# Side-chain replacements in a nanobody directed at a streptococcal glycosyltransferase

An arginine on a β-strand was the most distinctive residue of the site, offering both a charged side chain and accessible backbone to a binder. The target was a group 2 glycosyltransferase domain protein from Streptococcus, possibly represented here by a single domain, and the binder was a 114-residue nanobody. All structures and binding effects came from computation, and none from experiment.

Target sequence: MNYVVIPAYQPDNKLIKLVEKIHDKSDFKILIIDDGSSPACQKIFDKASQYATILRHEVNQGKGHALKTAFQFIKEQNSYGTVVTADADGQHKI

Starting nanobody: QVQLVESGGGLVQVGGSLRLSCVVSGSISSISLMGWYRQAPGKRREMVADIQGNRPANYAGSVKGRFTISRDNAKKTSYLQMNNVKPEDTGVYYCRLYDRGAYWGQGTQVTVSS

Backbone model:
């Protein structure tokens, strides 16, 4: 199973556009790590959850720890495939 | 502060059914990820099923069509309905929660006997 991992801290609607684009262009599973974002971001994650699995940190721990959480989760799935990362605020081609 | 309490494990005959429950203490969000994992002796812990929000549940291939995960957000509970159980379903079943942190339950033993 192939994954796109998106660490996210305080995201906005750019995250939604990114996940919709990935969903439309690929069969990759989308994994977002909410790295302790404020409650104001909840509606962004609610919308993104239509396309992506969301894992949440209680507090911000930084991009490195967010990626570690994602890789541990993927390993727990016994999933073997390509893993790519994308930034929550930007354009990223797979 | 968040605790997961599994119940419903025990002895079940091959081809039988068993229902596991996991109650979460504390608050959970609508987008929490609730899941069930299992570990047989000498094997790695493996995902059995998970569910998040309104999306379709995910299942391990070995349990598709036999097991069903569901959740009741009002009761803060996830359920694993195990039907047509097989000897290979024997193991310790762990509840998993991702919601502002990642949490495991202590596990409940399921033993399938012939």
């Amino acid at each position: 199973m192939n994954y796109v991992v998106i660490p996210a801290y305080q995201p906005d609607n750019k995250l939604i556009k990114l996940v919709e684009k990935i969903h439309d262009k690929s069969d990759f599973k989308i994994l977002i790590i909410d790295d302790g974002s404020s409650p104001a971001c909840q509606k962004i994650f609610d919308k993104a959850s239509q396309y992506a699995t969301i894992l949440r940190h209680e507090v911000n721990q930084g991009k490195g720890h967010a990626l570690k959480t994602a890789f541990q989760f993927i390993k727990e799935q016994n999933s073997y495939g390509t893993v790519v990362t994308a930034d929550a605020d930007g354009q990223h081609k797979i | 502060q968040v605790q997961l309490v599994e119940s419903g494990g025990g002895l079940v005959q091959v081809g039988g059914s068993l229902r596991l429950s996991c109650v979460v203490s504390g608050s959970i969000s609508s987008i929490s990820l609730m899941g069930w994992y299992r570990q047989a002796p000498g094997k790695r812990r493996e995902m059995v099923a998970d569910i998040q929000g309104n999306r379709p549940a995910n299942y391990a291939g070995s349990v598709k069509g036999r097991f069903t995960i569901s959740r009741d957000n009002a009761k803060k509970t996830s359920y694993l309905q195990m039907n047509n159980v097989k000897p290979e379903d024997t193991g310790v079943y762990y509840c998993r929660l991702y919601d502002r942190g990642a949490y495991w339950g202590q596990g409940t033993q399921v033993t399938v006997s012939s």

Numbering ran sequentially along each chain, without an antibody scheme. Initially, the nanobody's CDR3 loop surrounded that arginine, target R56, and CDR2 lay along target S49 to I54. Binder L33, Y37, R96 and Y98 faced the helix carrying target F73, E76 and Q77. Each candidate was made by replacing binder residues in the incumbent, the best design so far, and was compared with it.

## 1. Q52L and R55M

The prediction for Q52L with R55M was strongly affinity-reducing. In CDR2, Q52 had hydrogen-bonded to the backbone of target I54, and R55 to target T53. Neither hydrophobic replacement could supply such bonds, a plausible reason why the candidate could not be placed reliably. The starting design was retained.

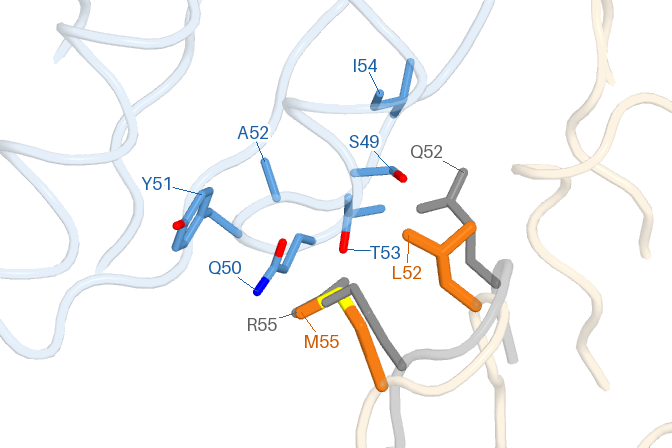
Q52L and R55M beside target S49 to I54, with old side chains in gray, new ones in orange and target residues in blue. Dashes in these pictures mark polar contacts in a single prediction; the text counts only contacts that most of the models share.

## 2. R55T and Y98F

Swapping in R55T and Y98F left a predicted binder about as good as the incumbent. In CDR2, the shorter T55 kept contact with target Q50 but lost the hydrogen bond to target T53. In CDR3, F98 still lay against target L55 and F73, without the hydroxyl that had bonded to target E76. Both bonds appeared dispensable here, but neither replacement was kept.

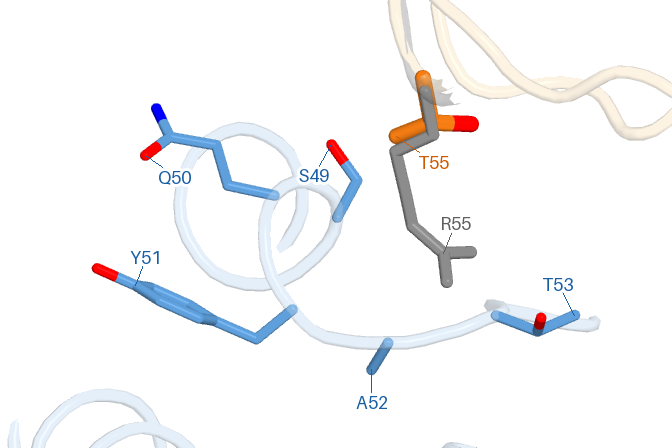
R55T beside target S49, Q50, A52 and T53.

## 3. R96G and D99T

When R96G and D99T were tried, modelled binding dropped sharply. These CDR3 residues had formed salt bridges, R96 with target E76 and D99 with target R56. With both charges removed, no dependable complex emerged, suggesting that at least one bridge was important. The incumbent stood.

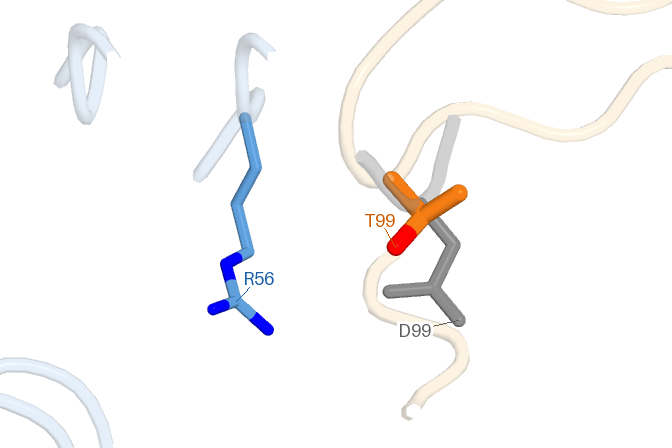
D99T near target R56, with the candidate laid onto the incumbent's pose.

## 4. R96K and G101T

Once R96K and G101T were made in CDR3, the computed interaction was roughly preserved. K96 maintained the salt bridge with target E76, whereas T101 lost glycine's backbone hydrogen bond to target R56. Binder Y98 also parted from target F73 and E76, while binder R100 gained a salt bridge to target E58 and binder R55 reached target Y51. Gains may have offset losses, and the incumbent was unchanged.

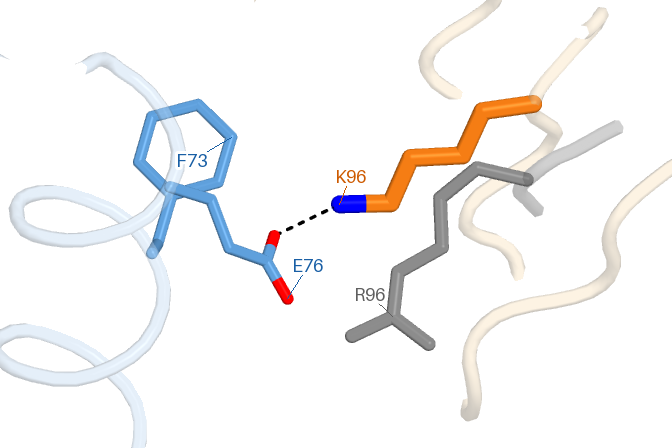
R96K beside target F73 and E76.

## 5. S29I and Y98F

S29I with Y98F was annotated as strongly affinity-reducing in the prediction. S29 in CDR1 had only grazed target R56, while Y98 had engaged target L55, F73 and E76. The candidate found no clear binding orientation and was discarded. Because Y98F had been tolerated in candidate 2, suspicion fell on the bulkier, branched I29, although serine's marginal contact did not explain so large a loss.

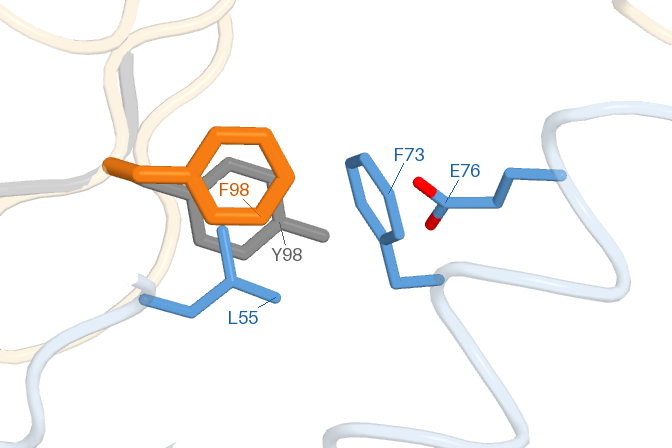
Y98F near target L55, F73 and E76, superposed on the incumbent's pose.

## 6. R100N

Swapping in R100N gave a stronger predicted binder. The CDR3 arginine had placed its positive charge close to target R56. Neutral asparagine hydrogen-bonded to that residue, including backbone to backbone, and stayed against target E58. Relief of repulsion and the new bonding probably outweighed a lost contact between binder I31 and target D46. This candidate became the incumbent.

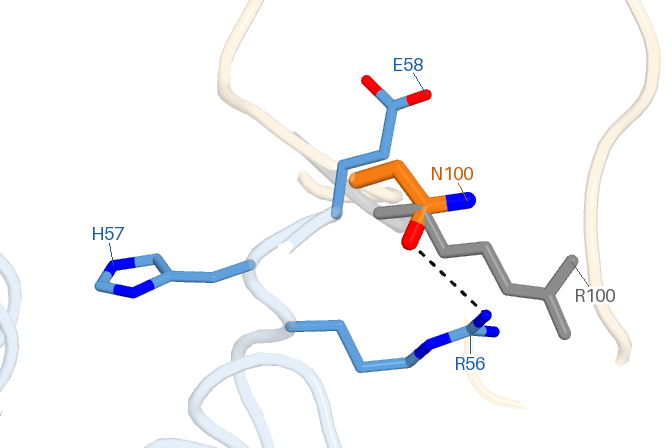
R100N beside target R56, H57 and E58.

## 7. L33I and G101R

With L33I and G101R, binding fell steeply according to the model. L33 in CDR1 had rested against target F73, and G101 had paired its backbone with target R56. No trustworthy arrangement was obtained. A positive charge reintroduced near target R56, or branching close to the backbone at binder position 33, could have been responsible. Both replacements were dropped.

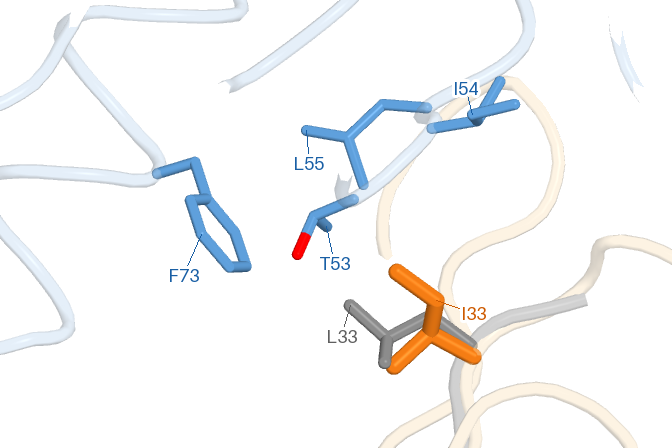
L33I near target T53, I54, L55 and F73, overlaid on the incumbent's pose.

## 8. I31L and N100G

Once I31L and N100G were introduced, the predicted interaction was strengthened. In CDR1, I31 had touched target I54 and R56, whereas L31 lay against F45 and D46 on a target helix. G100 kept the backbone bond to target R56 but gave up asparagine's other contacts, and binder S29 and G101 lost their hydrogen bonds to the same arginine. Leucine's shape may have suited the helix, or glycine may have relaxed CDR3. The pair was carried forward with its contributions unseparated.

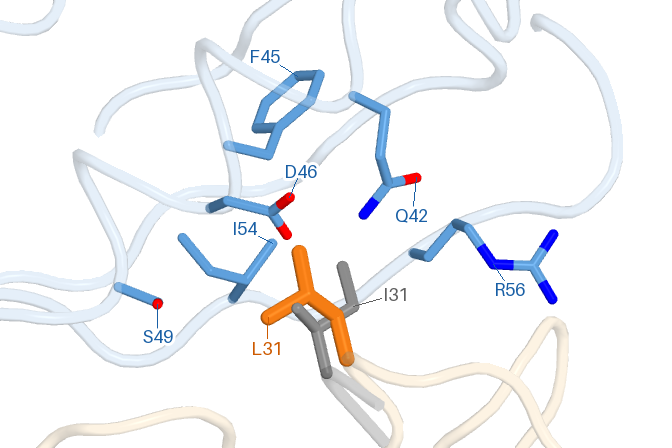
I31L among target F45, D46, I54 and R56.

## 9. L33P

The computed annotation for L33P was strongly affinity-reducing. Proline kept contact with target F73 and added target L55, but the nanobody shifted. Hydrogen bonds were lost from binder Y37 to target Q77, binder R44 to target Y80, and binder Q52 to the backbone of target I54. Proline restricts the backbone and lacks an amide hydrogen, so it may have distorted the binding face. The incumbent remained.

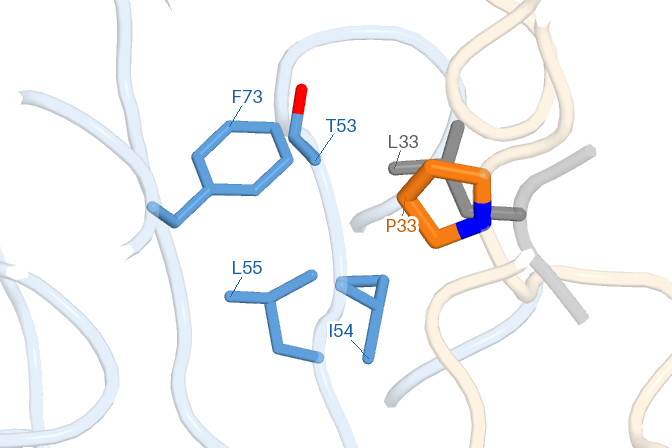
L33P beside target T53, I54, L55 and F73.

## 10. S30F and Y98F

Exchanging S30 and Y98 for phenylalanine produced a nanobody expected to bind more strongly. In CDR1, S30 had only skimmed target Q42 and D46, whereas the larger F30 settled against D46. F98 lay against target L55 and T69, in place of tyrosine's contacts with target L55, F73 and E76. Added surface contact from F30 was a plausible cause, although neither replacement was tested alone. Both entered the incumbent.

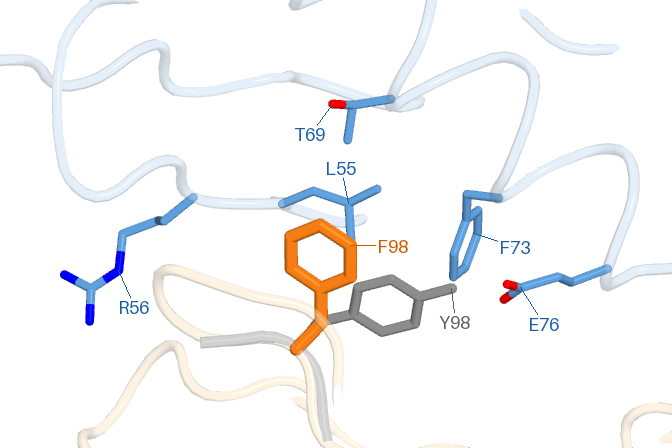
Y98F among target L55, T69, F73 and E76.

## 11. L33W and R96K

When L33W and R96K were tried, modelled binding held about steady. W33 retained target F73 and traded target T53 for L55, while K96 again preserved the bridge to target E76. Binder M47 gained contact with target Q77, and binder F98 with target R56. The hydrophobic patch apparently had room for a large ring, but the pair brought no clear benefit and was not adopted.

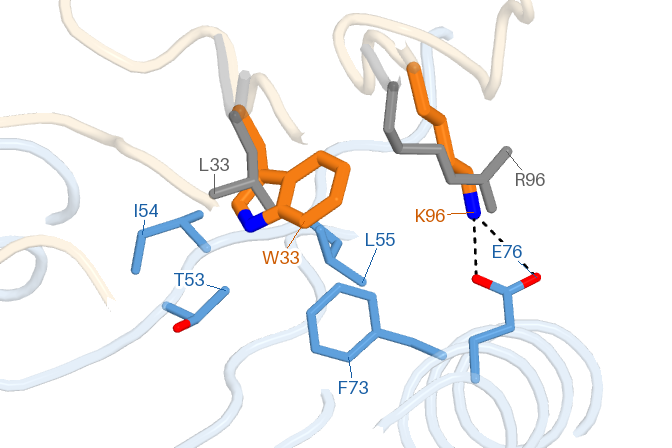
L33W and R96K beside target T53, L55, F73 and E76.

## 12. F30N and G101Q

Once F30N and G101Q were made, the computed interaction was severely undermined. N30 lost the contact with target D46 and found no stable substitute, while Q101, like glycine, only brushed target R56. Binder framework residue R45 also lost its backbone hydrogen bond to target N78. The result was consistent with a useful ring at position 30, although a cost from glutamine could not be excluded. The incumbent was kept.

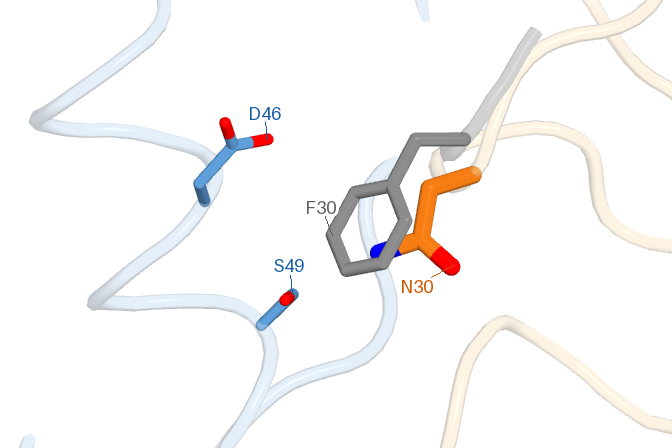
F30N beside target D46 and S49.

## 13. R55E and F98L

R55E with F98L was predicted to be strongly affinity-reducing. Binder R55 had hydrogen-bonded to target T53 and the backbone of target S49, and F98 had covered target L55 and T69. Glutamate could not donate to a backbone carbonyl, and leucine offered less surface than the ring. Either might have explained why the candidate's placement was unresolved, and neither was retained.

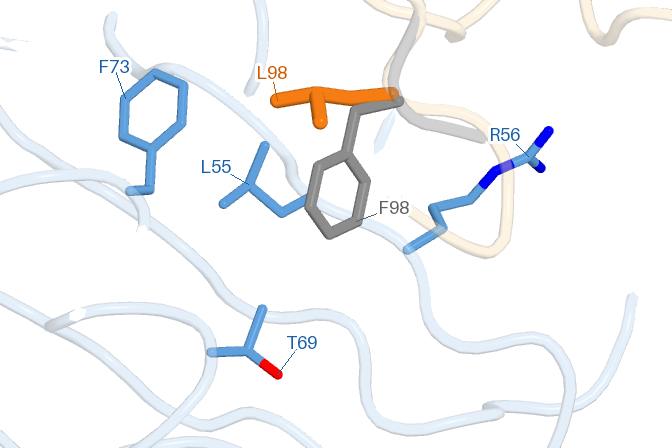
F98L near target L55, R56, T69 and F73, superposed on the incumbent's pose.

## 14. Q52R

Swapping in Q52R left a far weaker predicted binder. Glutamine had fitted against target I54 and hydrogen-bonded to its backbone, whereas arginine yielded no reliable complex. Since arginine can also donate hydrogen bonds, the position seemed to depend on glutamine's length or its neutral amide. The incumbent stood.

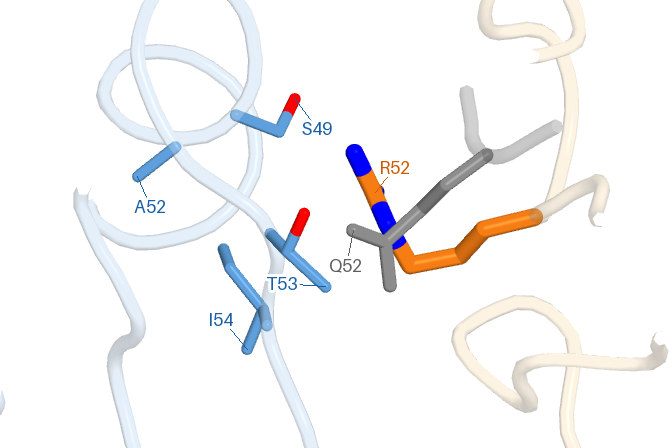
Q52R beside target S49, A52, T53 and I54.

## 15. Q52E and F98L

With Q52E and F98L, binding dropped greatly according to the model, and no well-defined orientation emerged. Glutamate matched glutamine's size but lacked the amide donor that probably engaged the backbone of target I54. Leucine also removed the ring from target L55 and T69, so the loss could not be assigned to either replacement. The candidate was set aside.

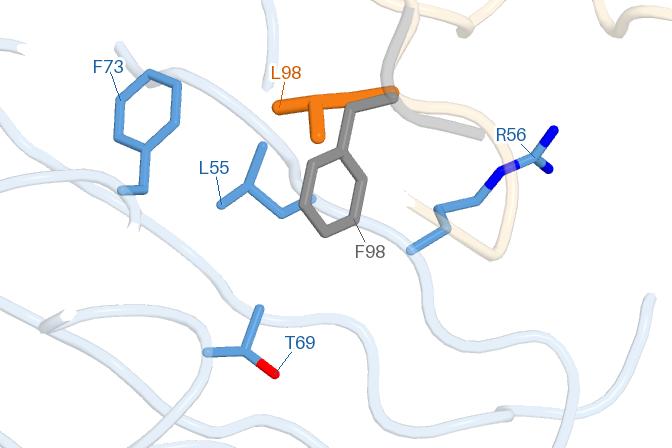
F98L near target L55, R56, T69 and F73, laid onto the incumbent's pose.

## 16. S29T and G100V

Once S29T and G100V were made, the predicted interaction was greatly weakened. S29 had lain at the fringe of target R56, and G100 had bonded to its backbone. Both replacements added branching next to the main chain, which may have crowded that arginine or altered the loops, but there was no credible complex in which to check this. The incumbent was retained.

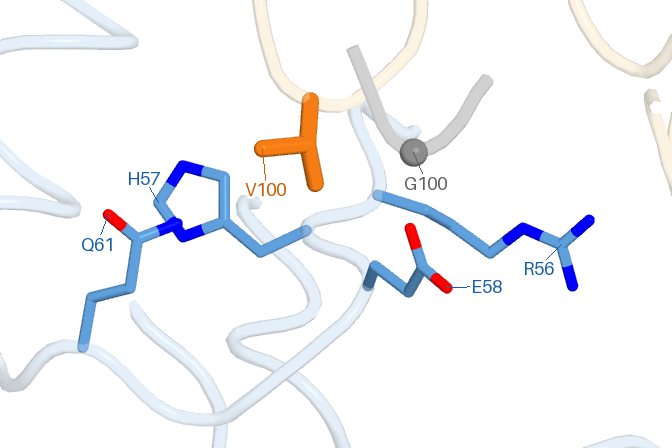
G100V near target R56, H57, E58 and Q61, overlaid on the incumbent's pose.

## Final design and target preferences

Candidate 10 was the best overall. It carried S30F, I31L, Y98F and R100G, the last by way of asparagine. It was predicted to bind far better than the starting nanobody, and its interface was modelled with confidence.

Final nanobody: QVQLVESGGGLVQVGGSLRLSCVVSGSISFLSLMGWYRQAPGKRREMVADIQGNRPANYAGSVKGRFTISRDNAKKTSYLQMNNVKPEDTGVYYCRLFDGGAYWGQGTQVTVSS

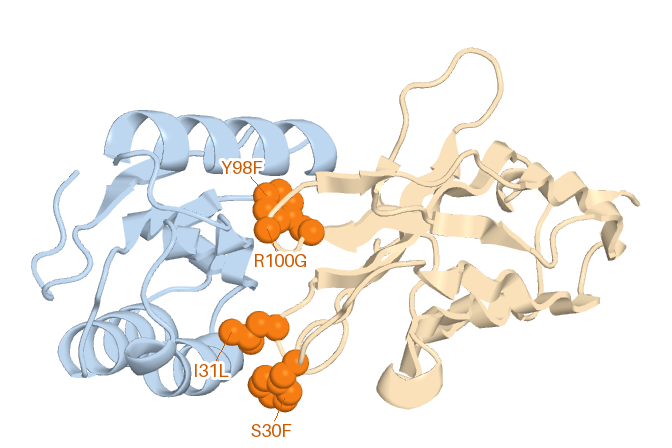
The final complex, with the target in pale blue, the binder in pale orange and side chains differing from the start as orange spheres.

Along the target strand, the predictions favored glutamine at binder position 52, bonded to the backbone of target I54. Around target R56, they favored an acidic D99 and a small, neutral glycine or asparagine at position 100. Against the helices, they favored arginine or lysine at binder position 96 for target E76, and hydrophobic F30 and L31 over target F45 and D46. The patch around target L55, T69 and F73 suited an aromatic ring at binder position 98 and leucine or tryptophan at 33. Binder Y37, R44, R45, R55 and N58 supplied surrounding hydrogen bonds.

The predictions disfavored proline at binder position 33 and arginine at 52 or 100. With less certainty, because the replacements came in pairs, they also argued against other substitutes for Q52, branched residues at 29 or 100, isoleucine at 33, asparagine at 30, glutamate at 55, leucine at 98, long side chains at 101, and removal of the charges at 96 and 99.